Side-chain swaps in an antibody Fv against flagellar protein FliT

The target is FliT from Halomonadaceae: MAMTTARAVLEGYAQLRQQVAIMLELARAGEWDALIERQAGYLQLADRLRQLDREVELDIDGAQRKAELLEAILADDLAIREQLVARRDELGQLMDSSRRQRDLHRSYGKQASSVVSGSDDFGQGIS

The starting Fv is: VH: QITLKESGPTLVKPTQTLTLTCTVSGFSLTSDDVHWIRQPPGKALEWLGVIWSDGNTRYNAAFMSRLTITKDNSKNQVVLTMNNMDPVDTATYYCAREEKYKFYFDYWGQGTLVTVSS VL: DIQMTQSPSSLSASVGDRVTITCKASQDDNIIIAWYQQKPGKAPKLLIYDVDTRYTGVPDRFSGSGYGTDFTFTISSLQPEDIATYFCQQSSGDRSTFGQGTKLEIK

Backbone model:
């Protein structure tokens, strides 16, 4: 049913919103190992959602809800990136060779960009 | 001002069919969804089902054999029909709005107590 | 259908106490949680939606958190007017269910 499939897409975006909010909390708390571990779940959800979203046309209300969720996700993603940059600069004074810090920056940056790019502009979600 | 109001009989006999009407104002039934929820006296809330803005329905599996939800968009009315009433169905019946795709119930009717007794 | 197990079933606390109520889902299926307050003879009132977002006009002492199957509702400093029964409500797919409720009393 079209209403059921649209609801499933929007549930997926709400779950991504929850995941990125948790990741931001971890970044602000300096829980870098936990942040890296949560990234895997975030990527899995994002990948499943991208596939589902491609097959669904959202009406105006669905597109508006999607836009609201994406705005929140992007805001938290930006805040996480700011925390990662601050951490990199801090470690750069002490130990620039940290493999874990470089892996966190590379892995997160790639996945956050992929999620945003795969969601398309708000206008494309309008049926 | 968004409102929902349940109306219908307050007393039905066992085996009879209950028909309740939820009259809405301040929003369109073509834009938002209406749910039915009941609460037996002193007990938990029990979700019965939904009719979505597009007219499709879903029901709680425990009730789906005897439950029908319909609506008339032009009259702003959502109708619950529940067959074969039993004394255990005695409850306060609510209708509630879900703004489309929001996944929560922000406006509720005041509820109507339906007693099923001989 | 997903079942929500809410705990505790009843709770007694003093004014000013931190109160925590939990809901656990029977399976992890993209669960979206809302929390409601219900006073005797009244319809439920929405407090928290999308797991952690306060509804308009809801005081800051009310908060929500959680992910997966485990969700928590917190009153940071209990007030006398918070005496009520609290319910969690899940949405997943095209159906909804409520927890069995937590009756909150003041000592």
């Amino acid at each position: 049913m079209a209403m059921t499939t649209a609801r499933a897409v929007l549930e997926g975006y709400a779950q991504l919103r929850q995941q990125v909010a948790i990741m931001l909390e971890l970044a602000r708390a300096g829980e870098w190992d936990a942040l890296i571990e949560r990234q895997a779940g975030y990527l899995q959800l994002a990948d499943r959602l991208r596939q589902l979203d491609r097959e669904v046309e959202l009406d105006i209300d669905g597109a508006q809800r999607k836009a609201e969720l994406l705005e929140a996700i992007l805001a938290d993603d930006l805040a996480i990136r700011e925390q990662l940059v601050a951490r990199r600069d801090e470690l750069g004074q002490l130990m620039d060779s940290s493999r874990r810090q470089r892996d966190l920056h590379r892995s997160y940056g790639k996945q956050a960009s992929s999620v945003v790019s795969g969601s398309d502009d708000f206008g494309q979600g309008i049926s | 001002q968004i409102t929902l109001k349940e109306s219908g009989p307050t007393l039905v006999k066992p085996t009879q069919t209950l028909t309740l009407t939820c009259t809405v104002s301040g929003f369109s039934l073509t834009s938002d969804d209406v749910h039915w929820i009941r609460q037996p006296p002193g007990k938990a809330l029990e979700w019965l089902g939904v009719i979505w803005s597009d007219g499709n329905t879903r029901y709680n599996a425990a009730f789906m054999s005897r439950l029908t939800i319909t609506k008339d968009n032009s009259k702003n009315q959502v109708v619950l029909t529940m067959n074969n009433m039993d004394p255990v169905d005695t409850a306060t019946y609510y209708c509630a709005r879900e703004e489309k795709y929001k996944f929560y119930f922000d406006y509720w009717g005041q509820g109507t107590l339906v007693t099923v007794s001989s | 259908d997903i079942q929500m197990t809410q705990s505790p079933s009843s709770l007694s606390a003093s004014v000013g106490d931190r109160v925590t109520i939990t809901c656990k889902a029977s399976q992890d299926d993209n669960i979206i949680i809302a929390w409601y307050q219900q006073k005797p003879g009244k319809a439920p009132k929405l407090l928290i939606y999308d797991v952690d977002t306060r509804y308009t006009g809801v005081p800051d002492r009310f908060s929500g958190s959680g992910y997966g199957t485990d969700f928590t509702f917190t009153i940071s400093s209990l007030q006398p007017e918070d005496i009520a029964t609290y319910f969690c409500q899940q949405s997943s797919g095209d159906r909804s269910t409520f927890g069995q409720g937590t009756k909150l009393e003041i000592k």

Binder residues carry H: or L: for the heavy or light chain, target residues have no prefix, and numbering is sequential along each chain. The site is mostly helical. CDR-H3 lies across Arg7, Leu10 and Glu11 and reaches a charged patch comprising Asp59, Asp61, Arg65 and Glu68, while the light chain follows the helix from Glu11 to Ile22. All structures and outcomes here are computed predictions about the interface, not measurements. Each design is compared with the reference, the best design so far.

1. The L:I31Q variant is predicted to engage FliT about as strongly as the reference does. In CDR-L1, L:Ile31 makes a backbone hydrogen bond with Gln15, whereas the glutamine only grazes Gln18. Losing that bond appears to cost little, but the reference keeps its isoleucine.

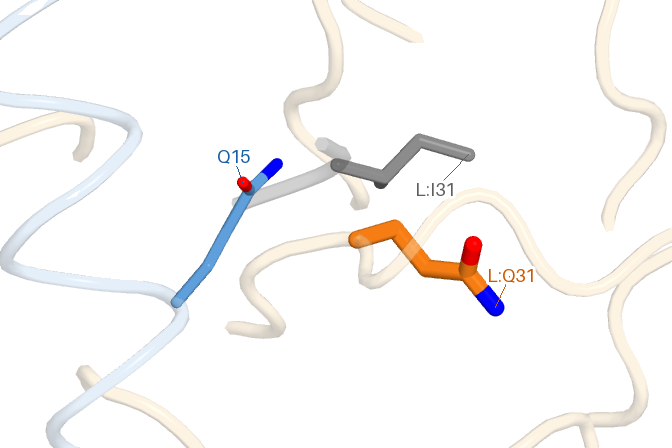
L:I31Q beside Gln15, with the old side chain in gray, the new one in orange and the target in blue. Here and below, any dashes link polar atoms that lie close in one sampled model; the text counts only contacts that most of the models share.

2. For predicted binding, H:Y101W is severely detrimental. H:Tyr101 of CDR-H3 nestles among Met3, Ala6, Arg7, Leu10, Asp61 and Gly62, with a backbone hydrogen bond to Arg65. The larger indole may fit poorly there, but this design cannot be placed reliably, so its contacts are unknown.

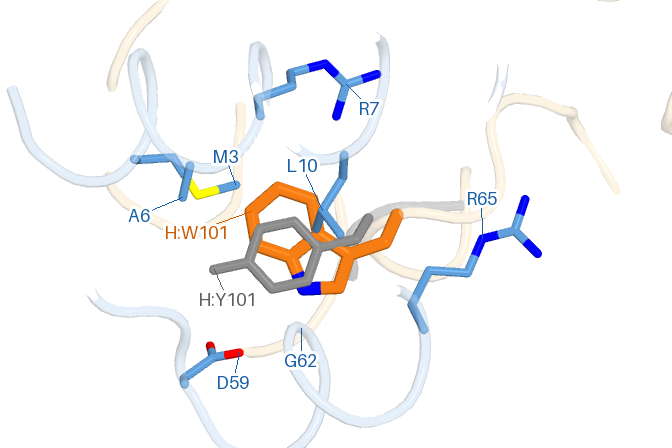
H:Y101W among target residues including Met3, Arg7, Leu10 and Arg65.

3. Set against the reference, H:F103Y ranks lower for predicted binding. H:Phe103, also in CDR-H3, rests against Arg7, Leu10 and Glu11. Tyrosine adds only a hydroxyl, which could be costly to bury, though the model is too uncertain to show where it goes.

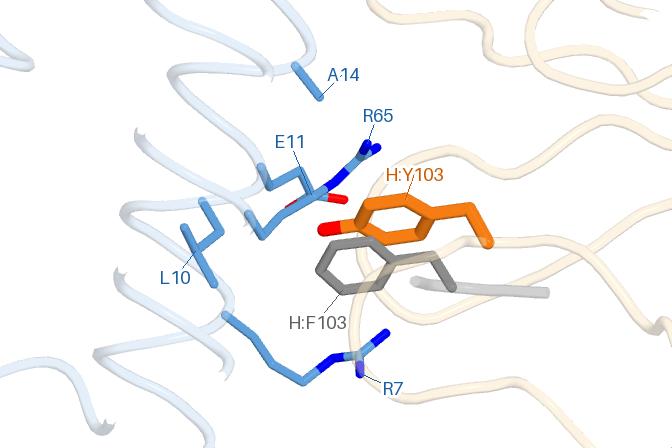
H:F103Y with target residues Arg7, Leu10, Glu11, Ala14 and Arg65.

4. Introducing H:F103E greatly decreases the predicted affinity. There is no trustworthy geometry for this design either. Presumably it suffers from removing the ring that covers Leu10 and bringing a negative charge toward Glu11. The phenylalanine stays.

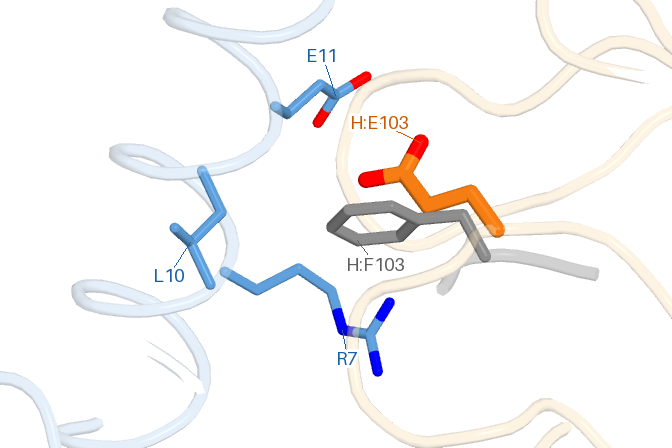
H:F103E with target residues Arg7, Leu10 and Glu11.

5. The modelled binding of L:G93N is judged better, and this design becomes the reference. The asparagine in CDR-L3 keeps the glycine's backbone hydrogen bond with Glu11. Elsewhere, L:Ile31 and L:Ile33 gain backbone hydrogen bonds with Gln18 and H:Phe103 reaches Ala14, while L:Ile32 leaves Glu11, L:Tyr67 leaves Arg38 and L:Asp94 leaves Thr4. The benefit may therefore come from reseating the light chain along the helix.

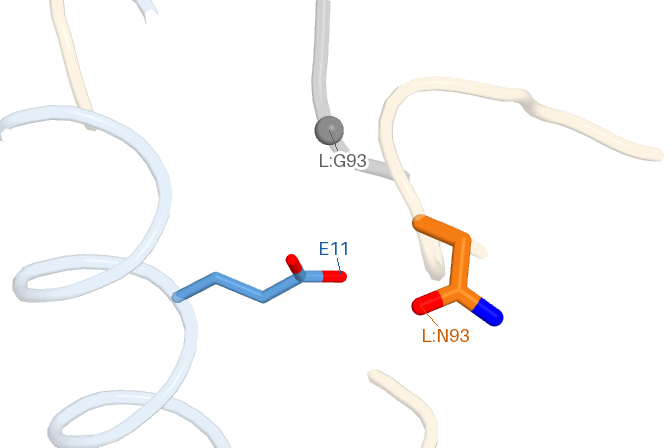
L:G93N beside the target's Glu11.

6. With H:K102D, binding is expected to deteriorate. H:Lys102 forms a salt bridge with Glu68 and lies against Arg65 despite their like charges. Aspartate pairs with Arg65 instead, but gives up Glu68, and the bond between L:Ile33 and Gln18 goes too. The lysine's reach seems worth the repulsion, and it is retained.

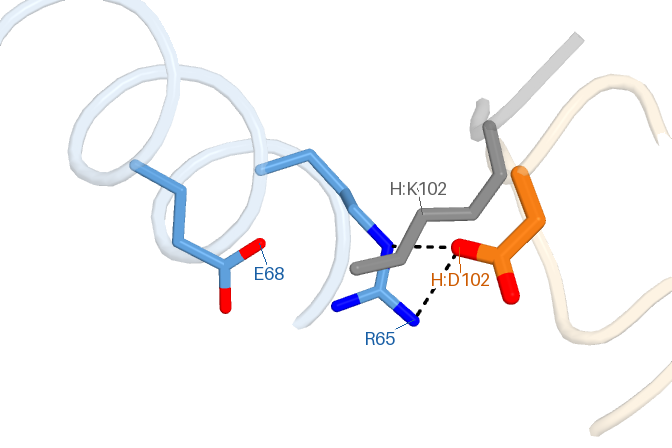
H:K102D with the target's Arg65 and Glu68.

7. The L:V51L variant is predicted to engage FliT more strongly than the reference, and replaces it. In CDR-L2, L:Val51 touches only Gln18. The longer leucine keeps that contact and extends to Ile22, plausibly burying more nonpolar surface. L:Ile32 also returns to Glu11.

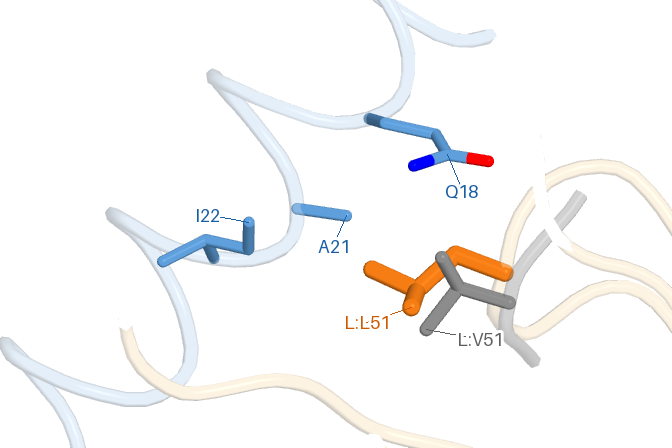
L:V51L with target residues Gln18, Ala21 and Ile22.

8. As far as computed binding goes, L:S92L is beneficial, and it is carried forward. The serine in CDR-L3 just brushes Glu11, and the leucine makes only glancing contact with Glu11 and Gln15, which explains little. The effect may be indirect, since L:Ile32 now leans on Gln18 and L:Leu51 gains a backbone hydrogen bond with it.

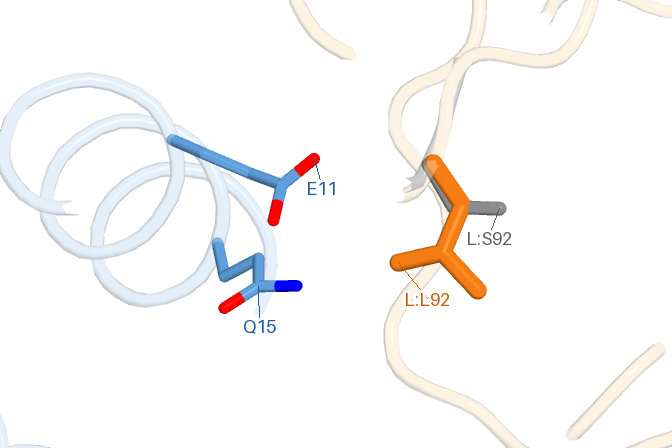
L:S92L with the target's Glu11 and Gln15.

9. Compared with the reference, H:K100Y ranks far lower for predicted binding. H:Lys100 of CDR-H3 forms salt bridges with Asp59 and Asp61. Tyrosine hydrogen-bonds to Asp59 and lies against Asp61 and Gly62, but cannot balance their acidic surroundings, which is probably the main cost. H:Tyr101 also loses Ala6 and Asp61, and H:Trp52 loses Met3.

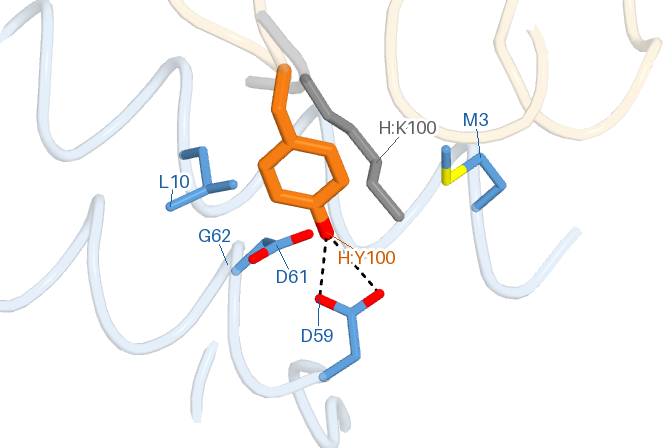
H:K100Y among target residues including Asp59, Asp61 and Gly62.

10. Introducing H:Y101W into the current reference decreases its predicted affinity. This time the indole can be placed: it keeps the tyrosine's contacts, touches Met3 and hydrogen-bonds to Asp59. However, neighboring H:Lys100 loses both its packing and its salt bridge with Asp61, suggesting that the bigger ring fits at the lysine's expense.

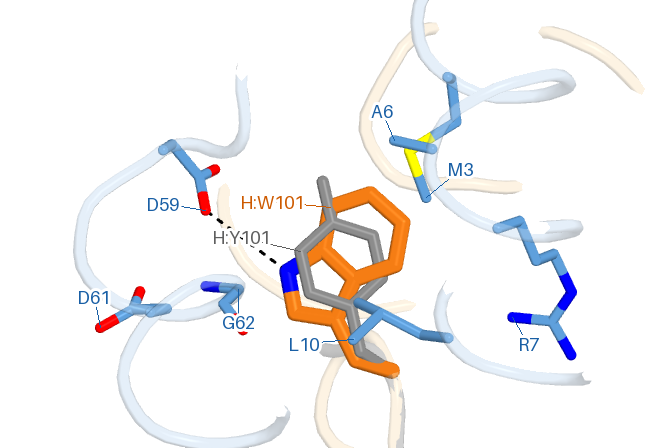
H:Y101W among target residues including Met3, Leu10, Asp59 and Asp61.

11. When H:F103E is made in the current reference, its modelled binding is judged much worse. The ring's packing against Arg7, Leu10 and Glu11 disappears, and the glutamate finds no lasting partner. H:Lys100 also loses its bridge to Asp61. New contacts from L:Asn30 to Gln19 and L:Leu92 to Glu11 evidently do not compensate.

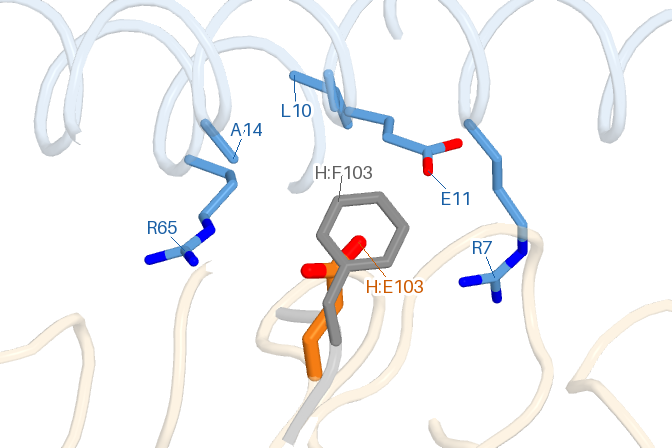
H:F103E with target residues Arg7, Leu10, Glu11, Ala14 and Arg65.

12. With L:D52V, binding is expected to improve, making this design the reference. L:Asp52 of CDR-L2 has a salt bridge with Arg17 but also sits near Asp76. Valine gives up the bridge and settles against Ala21, so relief from repulsion and a nonpolar contact may outweigh the lost ion pair. Among other shifts, H:Tyr101 reaches Asp59 and L:Tyr67 regains Arg38, although L:Asp50 now approaches the similarly charged Glu68.

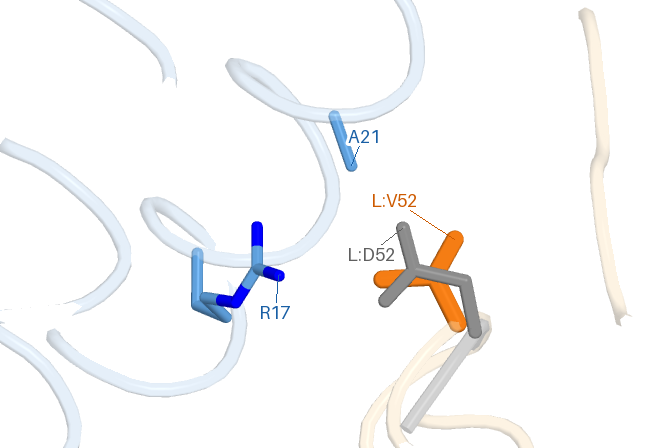
L:D52V with the target's Arg17 and Ala21.

13. The L:I33V variant is computed to hold FliT about as strongly as the reference, which is unchanged. Either residue in this CDR-L1 position makes a backbone hydrogen bond with Gln18, which likely explains why trimming the side chain matters little, even though L:Ile32 slips off Gln15.

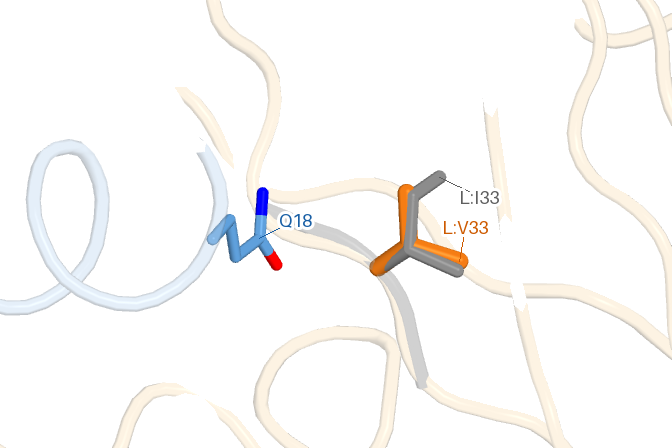
L:I33V beside the target's Gln18.

14. In terms of predicted binding, L:N30Y is essentially neutral and is not kept. Both residues contact Gln15 from CDR-L1. Tyrosine trades the asparagine's hydrogen bond to Gln19 for packing against Gln19 and Leu45, while L:Asp28 pairs with Arg38 and L:Tyr67 meets Ala34. The additions may merely offset the lost bond.

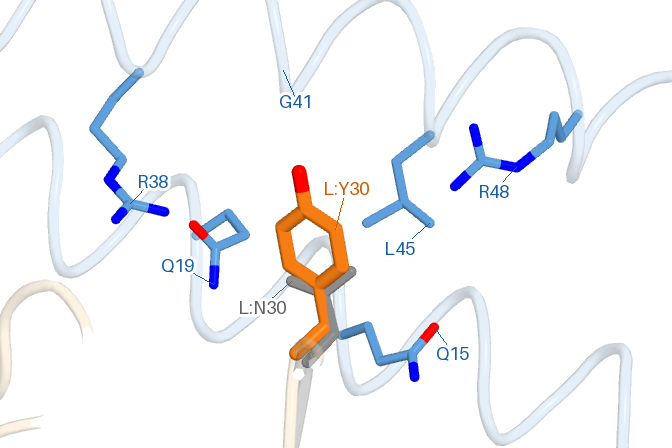
L:N30Y among target residues including Gln15, Gln19, Arg38 and Leu45.

15. Benchmarked against the reference, L:D94F ranks about equally for predicted binding and is not adopted. L:Asp94 of CDR-L3 forms a salt bridge with Arg7, whereas phenylalanine spreads over Arg7, Ala8 and Glu11. Arg7 also loses its bridge to H:Glu98 and its contact with H:Phe103, but meets H:Lys100, and L:Asp28 pairs with Arg38. Gains and losses seem to cancel.

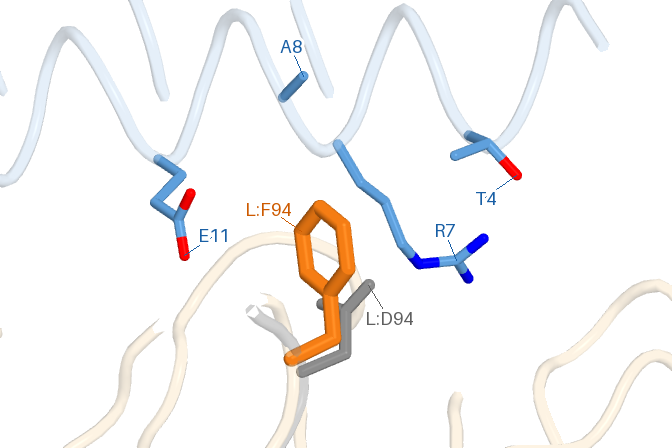
L:D94F with target residues Thr4, Arg7, Ala8 and Glu11.

The best design combines L:G93N, L:V51L, L:S92L and L:D52V. Its interface is modelled with confidence, and its predicted binding is far better than that of the start. Its sequence is: VH: QITLKESGPTLVKPTQTLTLTCTVSGFSLTSDDVHWIRQPPGKALEWLGVIWSDGNTRYNAAFMSRLTITKDNSKNQVVLTMNNMDPVDTATYYCAREEKYKFYFDYWGQGTLVTVSS VL: DIQMTQSPSSLSASVGDRVTITCKASQDDNIIIAWYQQKPGKAPKLLIYDLVTRYTGVPDRFSGSGYGTDFTFTISSLQPEDIATYFCQQSLNDRSTFGQGTKLEIK

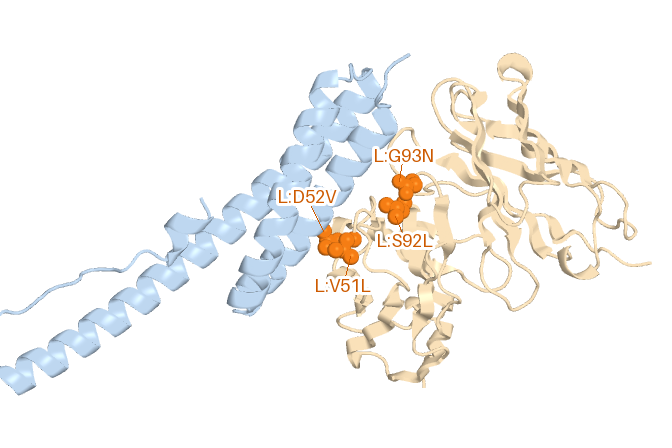
The final complex, with FliT in pale blue, the binder in pale orange and the side chains that differ from the start as orange spheres.

Against FliT, the predictions favor a CDR-H3 that alternates lysines with aromatic rings: H:Lys100 for Asp59 and Asp61, H:Tyr101 between Leu10 and Gly62, H:Lys102 for Glu68, and H:Phe103 over Arg7, Leu10 and Glu11. Around this core, H:Asp33, H:Glu98 and L:Asp94 pair with Arg7, and L:Asp50 with Arg65. The predictions argue against tyrosine at H:100, tryptophan at H:101, aspartate at H:102, and tyrosine or especially glutamate at H:103.

In the light chain, they favor aliphatic side chains at L:51 and L:52, facing Ile22 and Ala21, and disfavor an acid at L:52 near Asp76. They also prefer leucine at L:92 and asparagine at L:93, perhaps because these help the backbone settle around Gln18. The swaps tried at L:30, L:31, L:33 and L:94 are tolerated, but bring no predicted gain even where a ring covers more of the target.